Nanobody mutations against a GYD family protein

The starting design was a 118-residue nanobody (VHH) modelled against a GYD family protein. Residues are numbered sequentially along each chain, not by an antibody scheme.

Target sequence: MKYICLMKFRKKPTREMISQNLEWIEKDKKMGVKIDAIYWTLGRYDAVVIFDAPDEKTAMRMGLERAENLSAETMVAIPAEEARRLVE

Starting nanobody: QVQLVESGGGLVQAGGSLRLSCAASGSTSSIKLMGWYRQAPGKQRDFLAVIDRDGDANYADSVKGRFTISRDNAKNTAYLQMNSLKVEDTAVYYCAADDGSDAIGWYWGQGTQVTVSS

A model of the two together, with the target as the first chain:
Amino acid sequence: MKYICLMKFRKKPTREMISQNLEWIEKDKKMGVKIDAIYWTLGRYDAVVIFDAPDEKTAMRMGLERAENLSAETMVAIPAEEARRLVE
Amino acid sequence: QVQLVESGGGLVQAGGSLRLSCAASGSTSSIKLMGWYRQAPGKQRDFLAVIDRDGDANYADSVKGRFTISRDNAKNTAYLQMNSLKVEDTAVYYCAADDGSDAIGWYWGQGTQVTVSS
């Protein structure tokens, strides 16, 4: 299942926070997560991550592990081609 | 650099079994994870299973109990044993590998077709 996550930093990111997140990414991969894209963004949000996860519990766990440093809005997403077939 | 080649796909009747193989070549000592994904027509590529060097595996709920991933580190090969196959398992099956060097990058095979007929 595809997910899009919009993130805000709760505090200024440090090298230690970045290193911790890389370790979480390794753990996520072992749980079947595949990250398609990561962007740091200007405006209301600070980052966007596009990823696949096997289920919603895995996607939720990713957010909970990071919650001290990041607020996250995680959305289930369907490719536009698939979504169009729902209204055909 | 790592190259992955899948084999073992084909036509099978519902209720049957298939075993897929994925042979890795190139810089295989760097591979940390190997896994299997599939893509059915008109659907997204779905996670099935992943296994690390120590043999610790994780599965998608949809295949847990029916599919088993295993790995032979000496042969640099991963296997997917698929039992109790259903028509819904019809897809192209892709082998994947990760060496831990990139958050986004995975090595992918070309895929092998599995067709389950009723």

The nanobody sat over a target helix carrying I25, E26, K29 and K30, and the neighbouring strand from K34 to I38. Its CDR1 and CDR2 gathered around target K30, CDR3 reached across target K29 toward the strand, and framework residues F47, Q44 and W108 touched target G32, P79 and K34, among others. All structures and binding effects here are computational estimates that experiments would have to confirm. Each mutant was made from the working design, the best so far, and replaced it only if predicted to be better.

The first mutant was A57→P/A103→S. In CDR2, A57 had no steady target contact, while A103 in CDR3 packed against target I25. Computed binding was essentially unchanged, and neither mutation was kept. P57 stayed clear of the target and S103 still touched I25, so the interface changed little, although binder I104 picked up target I35.

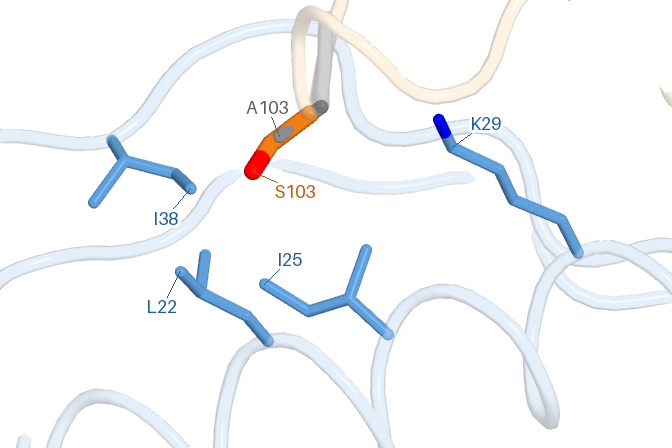
A103→S with target L22, I25, K29 and I38, showing the old side chain in gray, the new one in orange and target residues in blue. Only one of the repeated predictions is pictured each time, with dashes for its possible hydrogen bonds; the discussion ignores those that don't recur across predictions.

G105→Y replaced a CDR3 glycine that had no steady contact. The predicted effect was positive, and this became the working design. The tyrosine made no steady contact either, but binder I104 gained target I35 and binder W106 gained target K34. Replacing flexible glycine may have steadied the loop against the strand.

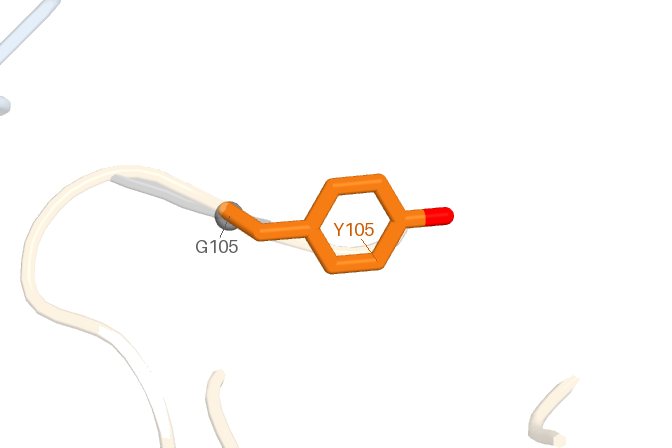
G105→Y, with no target residue close enough to be drawn.

V50→A/I104→V shortened two side chains: V50 in CDR2 lay against target K30, and I104 in CDR3 against target I35, D36 and A37. The pair was predicted to strengthen binding and was carried forward. A50 still touched K30, while V104 met I35 and I38. Binder D56 gained a backbone hydrogen bond to K30, and binder F47 and N58 reached target M31, though contacts with target P54, P79 and K34 were lost. Smaller residues may have allowed closer seating on the helix, but neither mutation can be credited alone.

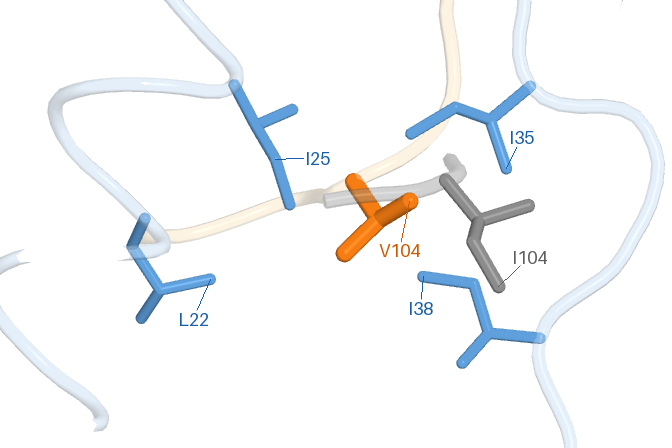
I104→V with target L22, I25, I35 and I38, the old binder laid onto the new pose.

N58→V altered a CDR2 residue that hydrogen-bonded to the backbone of target K30 and packed against K30 and M31. Computed binding went down sharply, and no reliable pose emerged. Valine cannot form that side-chain hydrogen bond, which probably helped anchor CDR2 at the end of the helix.

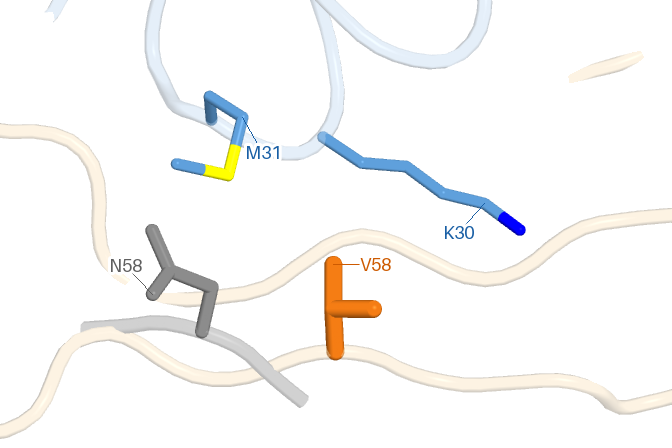
N58→V with target K30 and M31.

D52→N removed the charge from the CDR2 aspartate that formed a salt bridge with target K30. The predicted effect was strongly negative. N52 only grazed target E26 and K30, and binder D56 lost its backbone hydrogen bond. Since the two residues are so similar in shape, the charge probably mattered most.

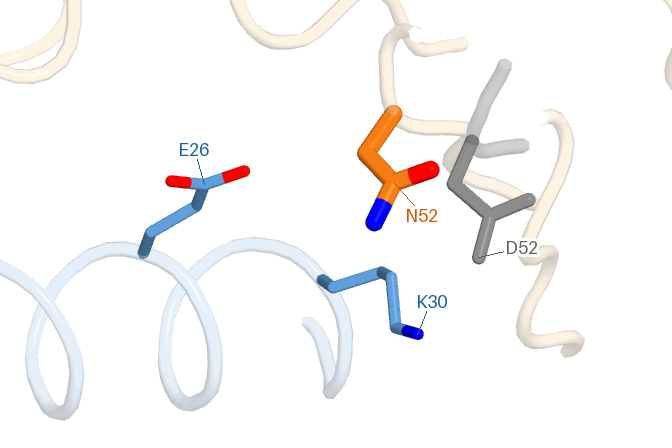
D52→N with target E26 and K30.

W106→Y exchanged the CDR3 ring lying against target K29 for a smaller one. It was predicted to weaken binding. Y106 touched target K29 and K34 and hydrogen-bonded to the backbone of target V33. These additions apparently did not replace what the broader tryptophan ring offered.

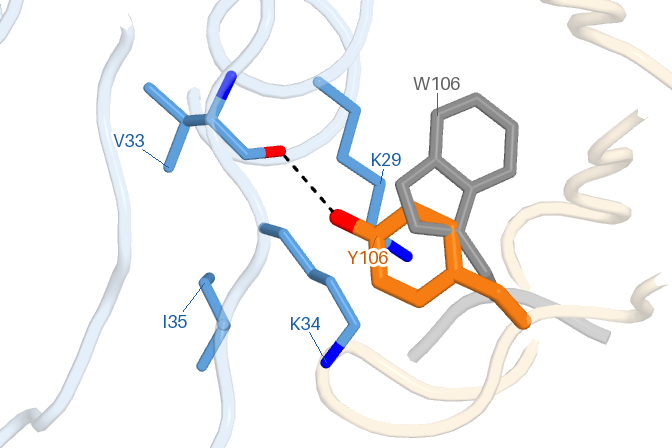
W106→Y with target K29, V33, K34 and I35.

A103→S was then tried alone, at a position that now only brushed target K29. Computed binding went up, and the serine joined the working design. It too barely reached K29, but binder V104 gained target I25 and binder W106 regained target K34, suggesting an indirect effect on loop shape. Its earlier neutral showing could reflect either the accompanying proline or the different surrounding sequence.

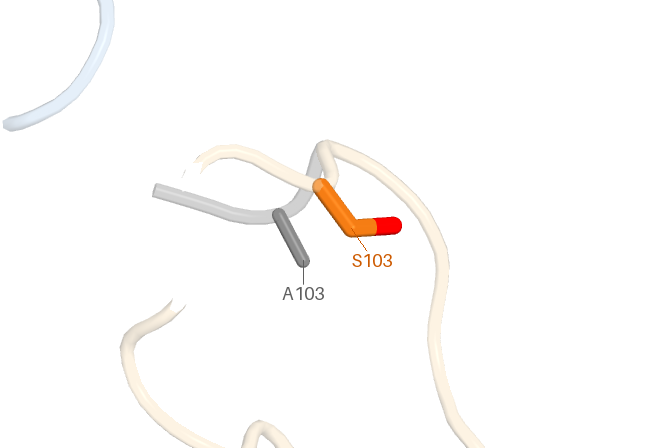
A103→S, with no target residue near enough to be drawn.

Y105→I changed a residue that by now packed against target I35 and A37 and made a backbone hydrogen bond to target K29. It was predicted to impair binding severely. I105 had no steady contact, the pose shifted, and binder D56 and N58 lost their hydrogen bonds to target K30. A branched aliphatic side chain seemed a poor substitute for a flat ring on this strand.

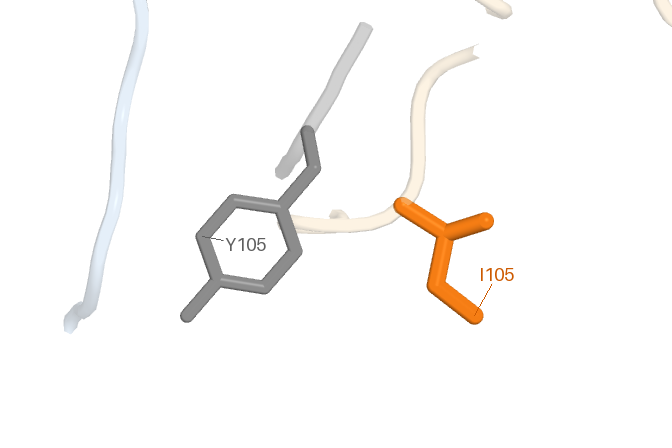
Y105→I, the old binder laid onto the new pose, with no target residue close enough to be drawn.

V104→I/Y105→G restored two starting residues. V104 had packed against target I25, I35 and I38, Y105 against I35 and A37, and both had backbone hydrogen bonds to target K29. Computed binding fell steeply. I104 lay along I35, D36 and A37, away from I25 and I38, while G105 kept only the hydrogen bond. Lost nonpolar packing was a likely cause, though each mutation's share is unknown.

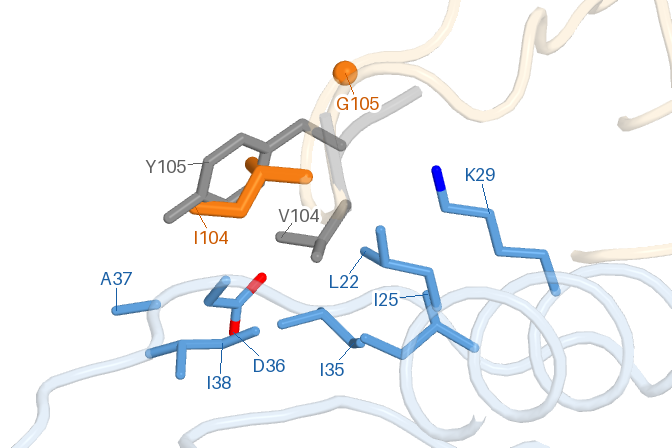
V104→I/Y105→G with target L22, I25, K29 and I35 to I38.

D56→E/D98→N altered two acids. D56 in CDR2 made a backbone hydrogen bond to target K30, and D98 in CDR3 formed a salt bridge with target K29 while lying near the like-charged E26. The predicted effect was large and negative. E56 formed a salt bridge with K30, but N98 only hydrogen-bonded to K29, the pose moved, and binder K32 lost its salt bridge to E26. Relieving the repulsion may not have repaid the lost charge pairs, although the glutamate could also have contributed.

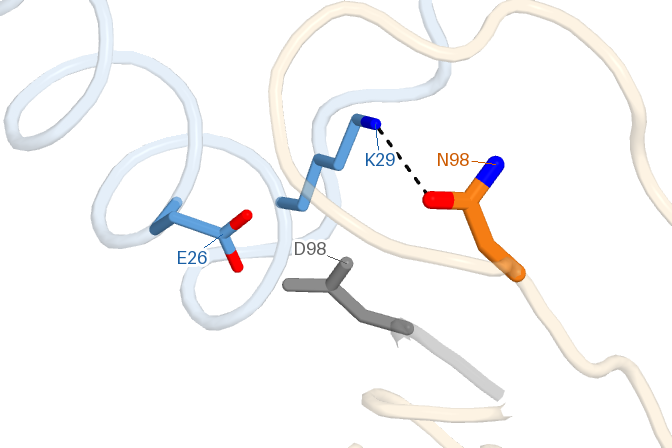
D98→N with target E26 and K29.

A50→V/Y105→P enlarged the alanine against target K30 and replaced the tyrosine on target I35 and A37. The pair was predicted to weaken binding greatly, and the model could not place the nanobody with confidence. Proline lacks both the aromatic ring and a backbone NH and may have distorted CDR3, while valine may have added crowding.

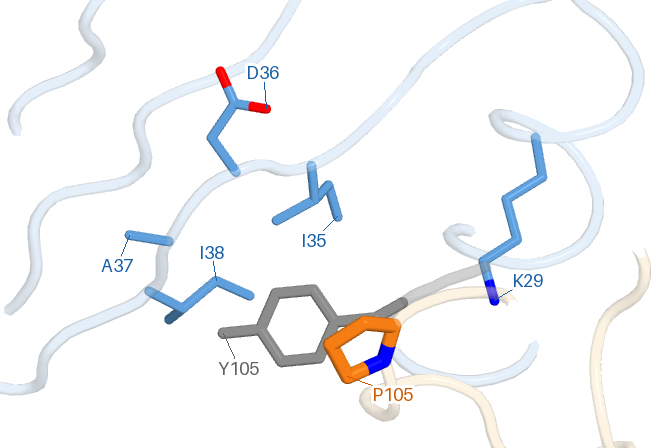
Y105→P with target K29 and I35 to I38, the variant laid onto the earlier design's pose.

Y105→I/W106→L replaced the adjacent CDR3 rings, which covered target I35 and A37, and target K29 and K34, respectively. Computed binding went far down. Neither new residue held a steady contact, the pose shifted, and binder V104 left target I25. Y105→I had done great damage alone, so the cost of the leucine is uncertain.

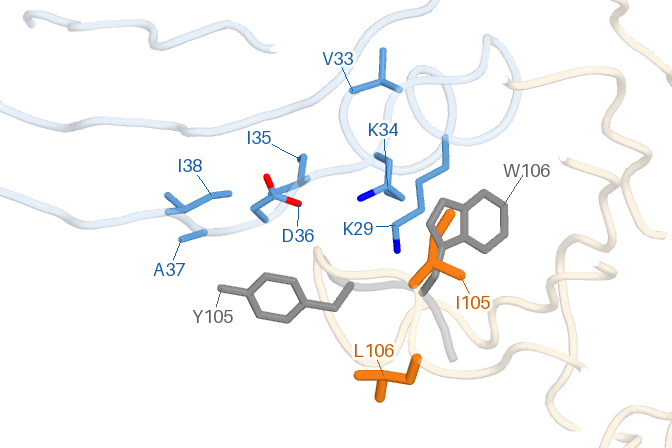
Y105→I/W106→L with target K29 and V33 to I38.

Y105→K put a positive charge where the ring met target I35 and A37. The predicted effect was strongly negative. K105 found no steady partner, and binder K32 and L33 lost their packing against target E26. As with isoleucine, the missing ring was the likely problem, perhaps compounded by the nearby target lysines.

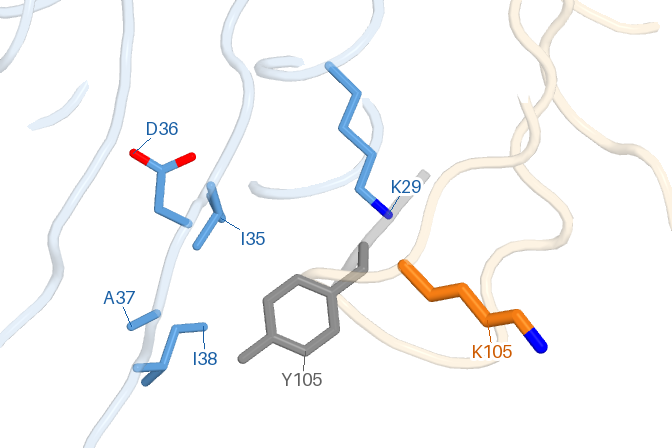
Y105→K with target K29 and I35 to I38.

V104→L lengthened the side chain nestled among target I25, I35 and I38. It was predicted to impair binding. L104 kept I25, I38 and the backbone hydrogen bond to target K29 but lost I35, suggesting that compact valine fitted better between helix and strand.

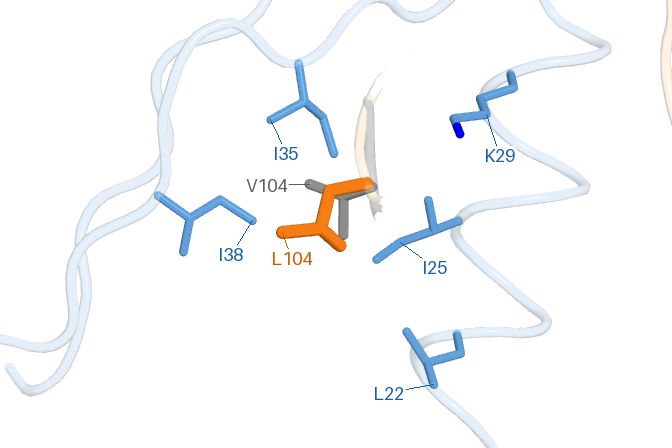
V104→L with target L22, I25, K29, I35 and I38.

L33→F enlarged the CDR1 residue resting on target E26, K29 and K30. Computed binding dropped heavily, with no dependable pose. No contacts were available to explain this, but a rigid ring may have been too bulky against the helix.

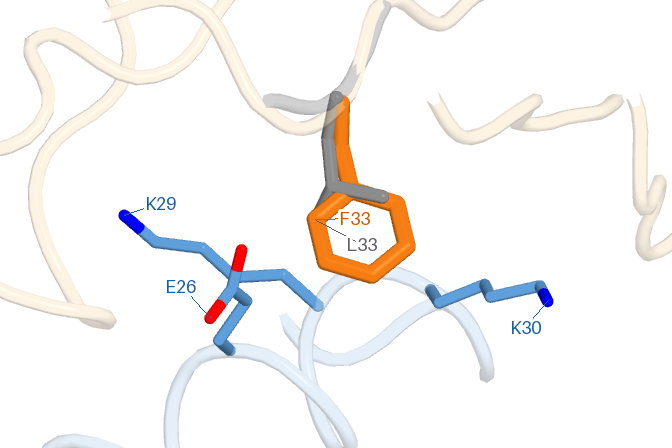
L33→F with target E26, K29 and K30, the variant laid onto the earlier design's pose.

D56→E/S103→W changed the aspartate whose backbone bonded to target K30 and the serine that grazed target K29. The pair was predicted to weaken binding greatly. E56 formed a salt bridge with K30 and W103 packed against target N21, L22, I25 and I38, but binder L33 and Y37 lost target E26 and K34, respectively. The new contacts may have come at the expense of the overall fit; neither mutation was tested alone.

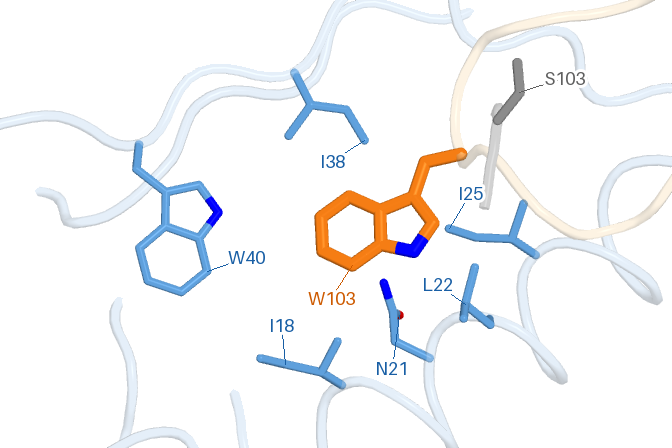
S103→W with target I18, N21, L22, I25, I38 and W40, the old binder laid onto the new pose.

L33→Q put a polar side chain in place of the leucine on target E26, K29 and K30. The predicted effect was negative. Q33 touched only K30, and the salt bridges from binder K32 to E26 and binder D98 to K29 disappeared. Leucine probably fitted the nonpolar stems of these charged residues and helped position them.

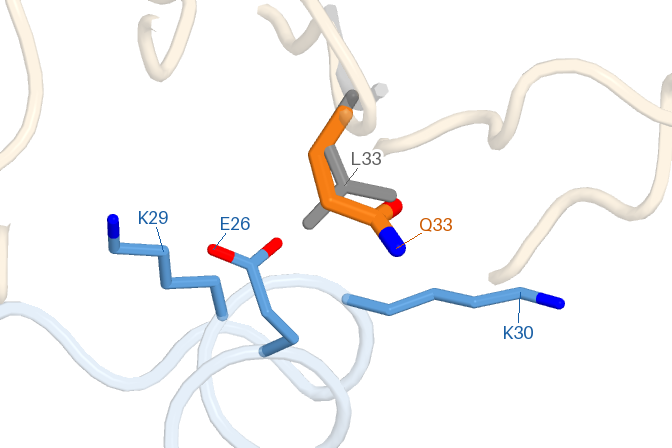
L33→Q with target E26, K29 and K30.

The best design overall carried V50→A/A103→S/I104→V/G105→Y. Its predicted binding was far better than that of the starting design, and its interface was modelled with confidence.

Final nanobody: QVQLVESGGGLVQAGGSLRLSCAASGSTSSIKLMGWYRQAPGKQRDFLAAIDRDGDANYADSVKGRFTISRDNAKNTAYLQMNSLKVEDTAVYYCAADDGSDSVYWYWGQGTQVTVSS

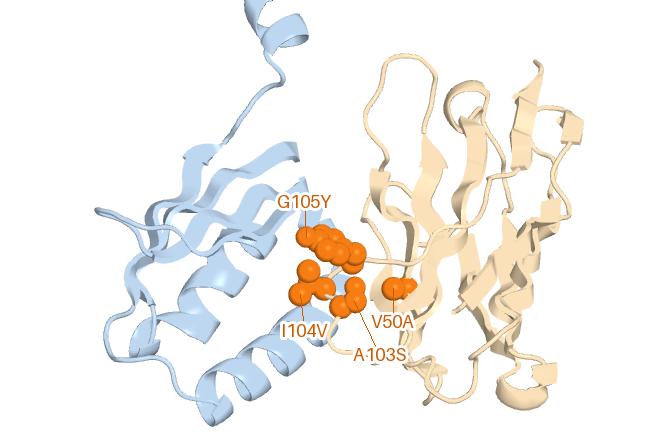
The final complex, with the target in pale blue, the binder in pale orange and side chains that differ from the start as orange spheres.

On the target helix, the predictions favor complementary charges around a medium-sized nonpolar residue: binder D52 with target K30, D98 with K29 and K32 with E26, with binder L33 against all three and N58 bonding to the K30 backbone. Of those charge pairs, only the one made by D52 was tested in isolation. Toward the strand, they favor compact binder V104 among target I25, I35 and I38, aromatic Y105 over I35 and A37, and W106 against K29 and K34. Small residues at binder positions 50 and 103 accompanied the best predicted fit. The predictions argue against neutralizing binder D52, removing the N58 hydrogen bond, putting a bulky or polar residue at 33, lengthening 104, giving up the ring at 105 or shrinking the one at 106.